# Fitting a helical minibinder to the strands of a C1q domain

An exposed β-sheet poses a mixed chemical problem: hydrophobic side chains lie among hydroxyls and backbone groups, and a binder must cover the former without leaving the latter short of hydrogen-bond partners. Here that surface belongs to a C1q domain-containing protein from Unionidae, the freshwater mussels.

Target sequence: MTPTKDIKRTVTRKAAFTAMFSSTPVAIIPGHSLIFDRVDYNEGNAYDPNIGIFTCPVSGTYLFFTSVLSDISSGQVQTEIVVNGLGKVRTLAFQDANHAQGSTAATLHCNAGQRVWVQGAYGSKAYGLTFSSFTGTLLWSDDAATNSN

Starting binder: SEERKKALAYIEAFLNEMFSKYGFEELRGMSFEEFEKYLREFFKSKGVKDEKLFKAALEILRKVLKAMFGKS

Folding the sequences together gives this model.
Amino acid sequence: MTPTKDIKRTVTRKAAFTAMFSSTPVAIIPGHSLIFDRVDYNEGNAYDPNIGIFTCPVSGTYLFFTSVLSDISSGQVQTEIVVNGLGKVRTLAFQDANHAQGSTAATLHCNAGQRVWVQGAYGSKAYGLTFSSFTGTLLWSDDAATNSN
Amino acid sequence: SEERKKALAYIEAFLNEMFSKYGFEELRGMSFEEFEKYLREFFKSKGVKDEKLFKAALEILRKVLKAMFGKS
Repeated sequence: MTPTKDIKRTVTRKAAFTAMFSSTPVAIIPGHSLIFDRVDYNEGNAYDPNIGIFTCPVSGTYLFFTSVLSDISSGQVQTEIVVNGLGKVRTLAFQDANHAQGSTAATLHCNAGQRVWVQGAYGSKAYGLTFSSFTGTLLWSDDAATNSN
Repeated sequence: SEERKKALAYIEAFLNEMFSKYGFEELRGMSFEEFEKYLREFFKSKGVKDEKLFKAALEILRKVLKAMFGKS
């Protein structure tokens, strides 16, 4: 790192996070973000636990993962990973009269400044604490992707 | 690169399959060596024998598991 090099722009950044909930149950409101407010890991500080949103710091390829346990009182629960308001992949947790886990991993291109979150799609309550989580990690920035082979 | 993109597609499918079979806490308790074994079995089940592709996928998996569970 040299001063003259840093004048241009930020180079490839590390960005990764895992967030969970500090309490249970967690309300699910279709169309609204789930705020994973307990941060266990937040490299690069791109995840904001106050609003439940990850902001991609660089254009690149990312992997996002969410796992949501339904609360026993809710029945079916669906959530989705959303980029800039567009739903990308959806979880389903469904089982009569019991908890069910719905999980999905998705690889997504994300431009610098775009926001990623987990949104309620169906149902009323998730079981929180460490049983539901949201993870994201930068795999490659767009610049670094051309060096792979 | 095409190899990286291909490896990533396999990792996405692999993770989705693992989370469909195992609970989150079960997976949190697995070692990286156990995940590597399951990834090898997954490649075998898909008829994929490309060792270079497997190693590329394993590199991605290590990064993802570190982000998910703090594994190294």

All structures and binding effects are computational predictions, with no experimental measurements behind them.

At the start, binder helix 1 runs along target Ser103 to Thr107 and reaches Trp140, helix 2 touches target Phe65, and helix 4 covers a patch including target Leu63, Thr137 and Leu139. Each candidate is made from, and compared with, the baseline, meaning the best design so far.

## Helices 1 and 4 across the sheet

The first candidate combines R4Y and A67T, and ranks far lower. In the baseline, binder Arg4 rests against target Trp140, while binder Ala67 touches target Thr137 and hydrogen-bonds through its backbone to target Thr18. The candidate cannot be placed reliably, so neither swap can be singled out.

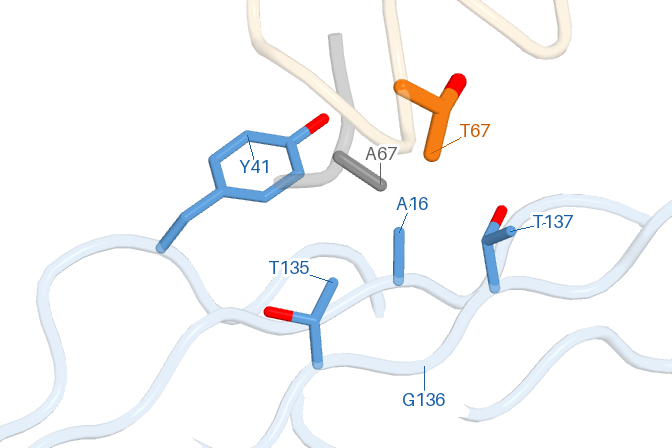
A67T near target Tyr41, Thr135 and Thr137, with the old side chain gray, the new one orange and target residues blue. Only one of the repeated predictions is pictured each time, with dashes for its possible hydrogen bonds; only those that persist from model to model count as bonds in the text.

S20N ranks about level with the baseline and is not kept. Neither serine nor asparagine at this helix 1 position makes a lasting contact with the target.

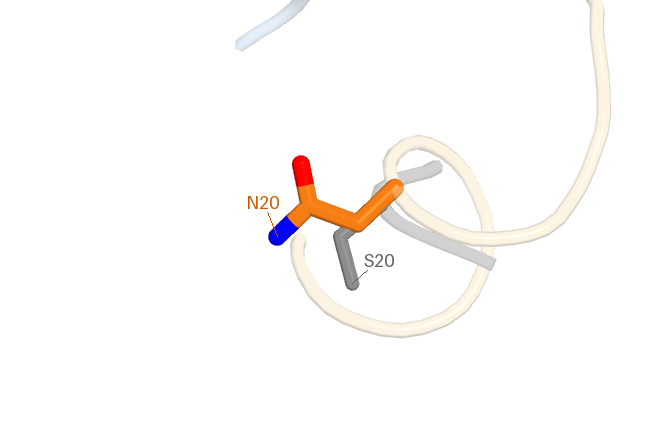
S20N, with no target residue near enough to draw.

With R4Q and L15K, the binder is far less likely to bind, by the model. Binder Arg4 and Leu15 originally meet target Trp140 and Ala105, respectively, and the new complex has no dependable pose. Burying a lysine's charge could be costly, but the swaps are not tested separately.

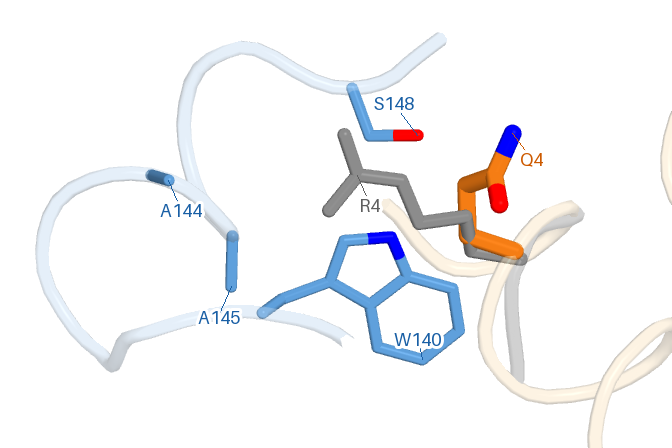
R4Q laid onto the baseline pose, near target Trp140 and Ala145.

N16F comes out behind in the prediction. Binder Asn16 hydrogen-bonds to the backbone of target Ala105, whereas phenylalanine only grazes target Ser103, and neighbouring contacts shift. The ring appears to offer too little packing in return for the lost bond.

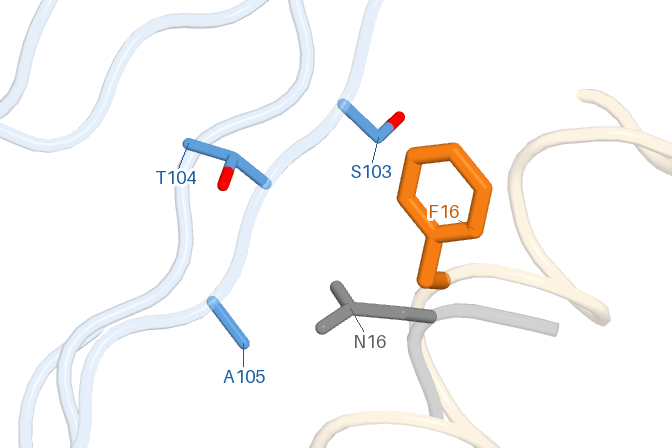
N16F beside target Ser103, Thr104 and Ala105.

V64L, on helix 4, ranks lower. Either side chain meets target Leu63, but binder Phe24 now loses target Phe65 and binder Ala67 loses target Thr137. The longer leucine may nudge its neighbours off the sheet.

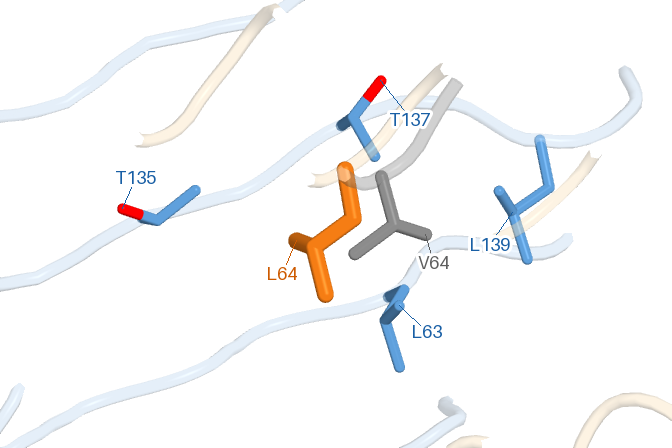
V64L near target Leu63, Thr137 and Leu139.

## Helix 1 and the target strand leading to Thr107

L8A ranks higher and becomes the baseline. Binder Leu8 lies against target Thr107, Leu139 and Trp140, and alanine keeps mainly the Thr107 contact. Less bulk here may let the helix settle more comfortably.

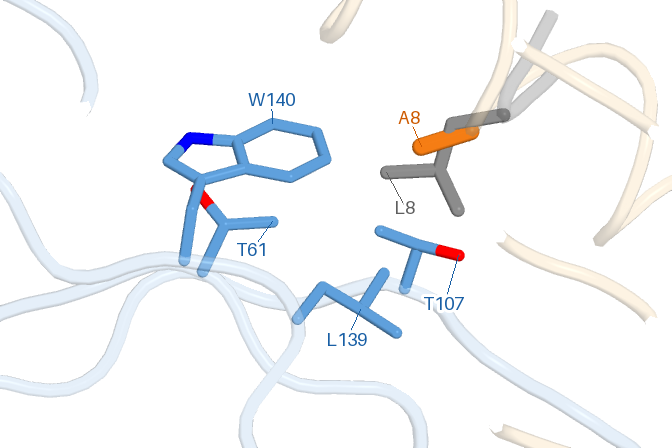
L8A facing target Thr107, Leu139 and Trp140.

Pairing R4E with E12L puts the candidate far behind in the prediction. Binder Glu4 still touches target Trp140. Binder Leu12 meets target Ala105 and Ala106 but cannot make glutamate's hydrogen bond to the Thr107 backbone. That loss is a plausible cause, although the charge reversal at position 4 may contribute.

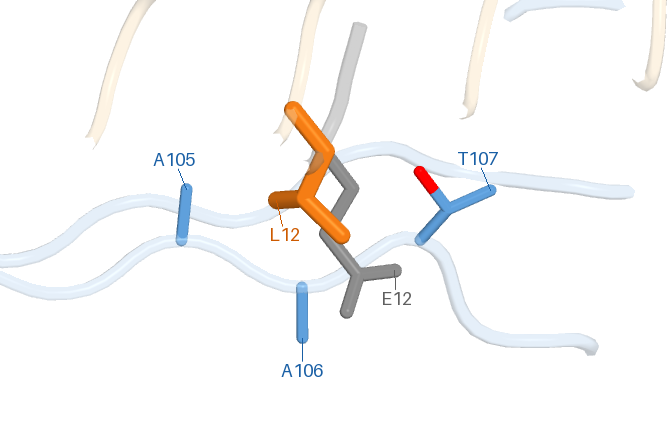
E12L beside target Ala105, Ala106 and Thr107.

A8M makes the design less likely to bind, by the model. Methionine extends past alanine's contact with target Thr107 to reach Thr61, Leu139 and Trp140. Both leucine and methionine touch more of the target yet trail alanine, which suggests limited room.

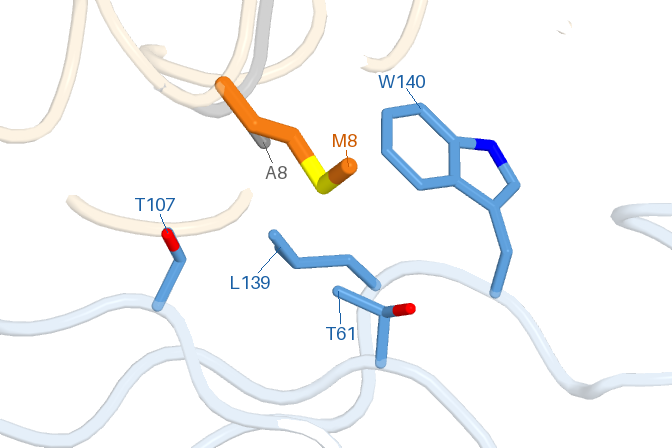
A8M among target Thr61, Thr107, Leu139 and Trp140.

M18I and S20N together come out ahead in the prediction, and both are carried forward. Binder residue 18 has no persistent target contact before or after, while Asn20 now hydrogen-bonds to the backbone of target Ser103. Since S20N alone is neutral in the starting design, Ile18 or the earlier Ala8 may help position the helix, but the credit cannot be divided.

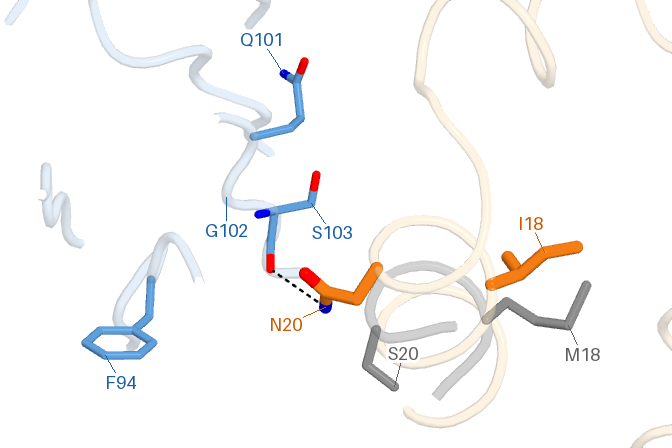
S20N and M18I, with target Phe94, Gln101, Gly102 and Ser103.

E12W ranks far lower. Binder Glu12 hydrogen-bonds to both the backbone and side chain of target Thr107. Tryptophan instead lies on target Ala105 and Ala106, bonding to the Ala105 backbone, and binder Asn20 loses its bond to target Ser103. This single swap suggests that the ring cannot replace a carboxylate's hold on Thr107.

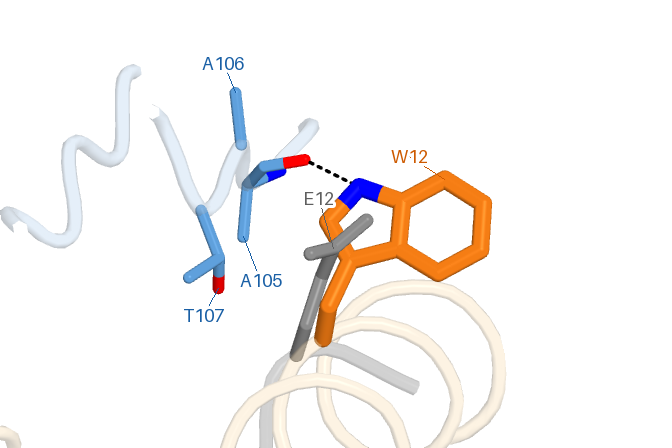
E12W alongside target Ala105, Ala106 and Thr107.

## Helix 2 and the helix 4 contact with target Leu139

F24N leaves the ranking essentially unchanged, so the baseline stands. Binder Phe24 covers target Phe65, Ser67 and Gln101, whereas asparagine hydrogen-bonds to Ser67. Helix 4 gains contacts and binder Asn20 loses its bond, so gains and losses may cancel.

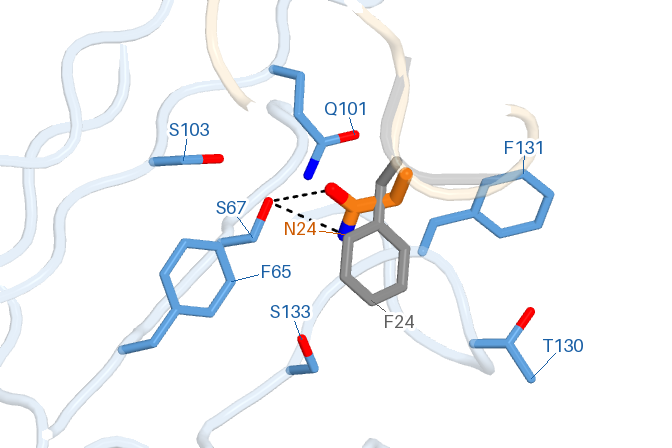
F24N near target Phe65, Ser67 and Gln101.

E25Y comes out about even and is not adopted. Binder Glu25 already touches target Phe131, and tyrosine adds hydrogen bonds to target Thr130 and the Phe131 backbone. These may merely replace bonds to water.

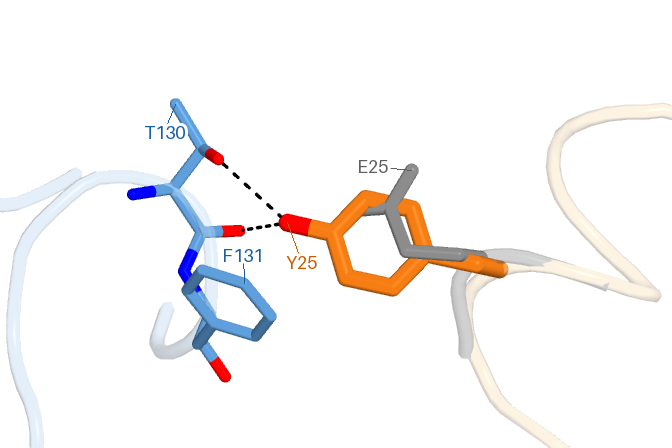
E25Y next to target Thr130 and Phe131.

The candidate carrying R28E and K63L ranks lower. Binder Arg28 brushes target Met20 and Thr130, while glutamate finds no stable partner. Binder Leu63 still lies against target Leu139 but lacks lysine's hydrogen bond to that backbone. Binder Phe24 also leaves target Phe65 and Ser67. Either swap could be responsible.

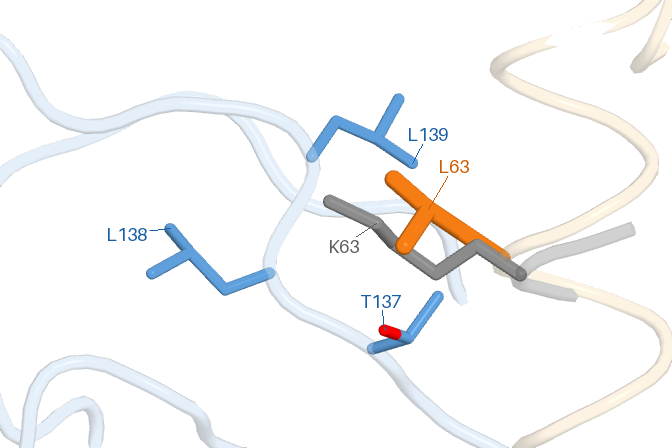
K63L beside target Thr137, Leu138 and Leu139.

## The middle of helix 1

With N16V the binder is more likely to bind, by the model, and the swap joins the baseline. Asparagine's hydrogen bond to target Ala105 gives way to valine packing against target Ser103 and Thr104. Binder Leu15 shifts from target Ala105 to Phe65, and binder Asn20 loses its bond to target Ser103. A compact hydrophobic side chain seems to fit where phenylalanine does not.

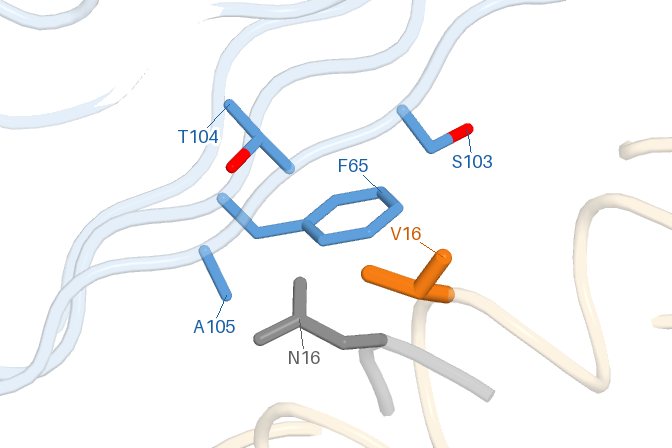
N16V with target Phe65, Ser103, Thr104 and Ala105.

L15V falls behind in the prediction. Binder Leu15 spans target Leu63 and Phe65, but valine reaches only Phe65. Leucine's extra length probably helps it cover this hydrophobic patch.

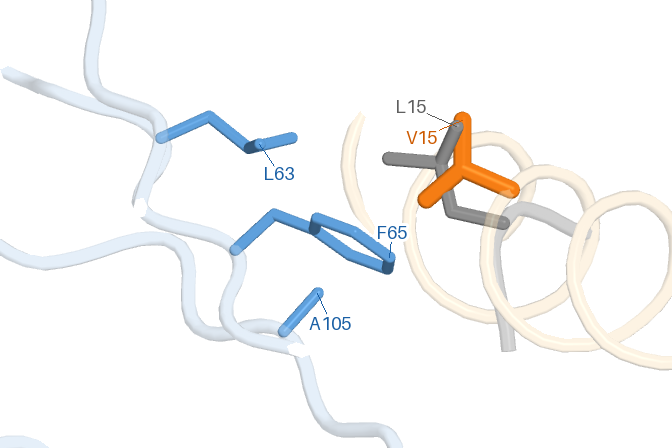
L15V facing target Leu63, Phe65 and Ala105.

E12L combined with V16I ranks far lower. Binder Leu12 touches target Leu63 and Ala105 through Thr107 but forfeits glutamate's hydrogen bonds. Binder residue 16 moves from target Ser103 and Thr104 to Thr104 and Ala105. The isoleucine's share is unknown, but the result matches the other candidates that replace Glu12.

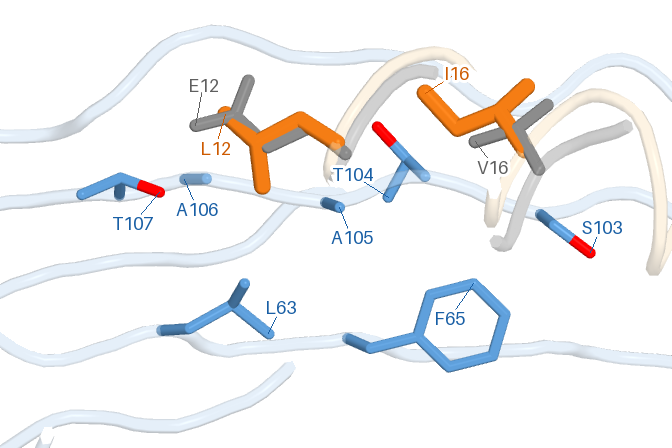
E12L and V16I near target Leu63, Phe65 and Ser103 through Thr107.

## The interface as a whole

The best design carries L8A, N16V, M18I and S20N. It ranks far higher than the start, and its interface is predicted with confidence.

Final binder: SEERKKAAAYIEAFLVEIFNKYGFEELRGMSFEEFEKYLREFFKSKGVKDEKLFKAALEILRKVLKAMFGKS

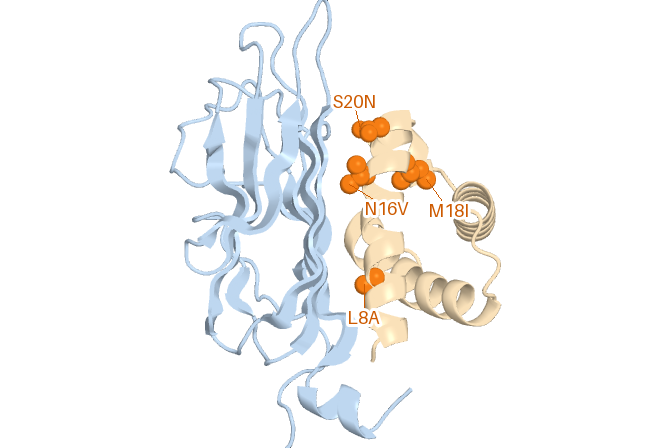
The final complex, with the target pale blue, the binder pale orange and side chains that differ from the start as orange spheres.

The predictions favor a polar anchor surrounded by closely fitted hydrophobic groups. On binder helix 1, that means Glu12 bonding to target Thr107, a small alanine at position 8, a leucine at 15 to span target Leu63 and Phe65, and a compact valine at 16. Binder Ile18 and Asn20 are favored only as a pair.

On helix 4, valine is preferred to leucine at position 64. Binder Arg4, Lys63 and Ala67 contact target Trp140, Leu139 and Thr18, respectively, and seem worth keeping, though they are changed only in combinations. Binder Phe19, Ile60 and Met68 supply untested hydrophobic packing, while positions 24 and 25 tolerate the swaps tried. The predictions argue against replacing binder Glu12, shortening Leu15, adding bulk at 8 or 64, or placing phenylalanine at 16.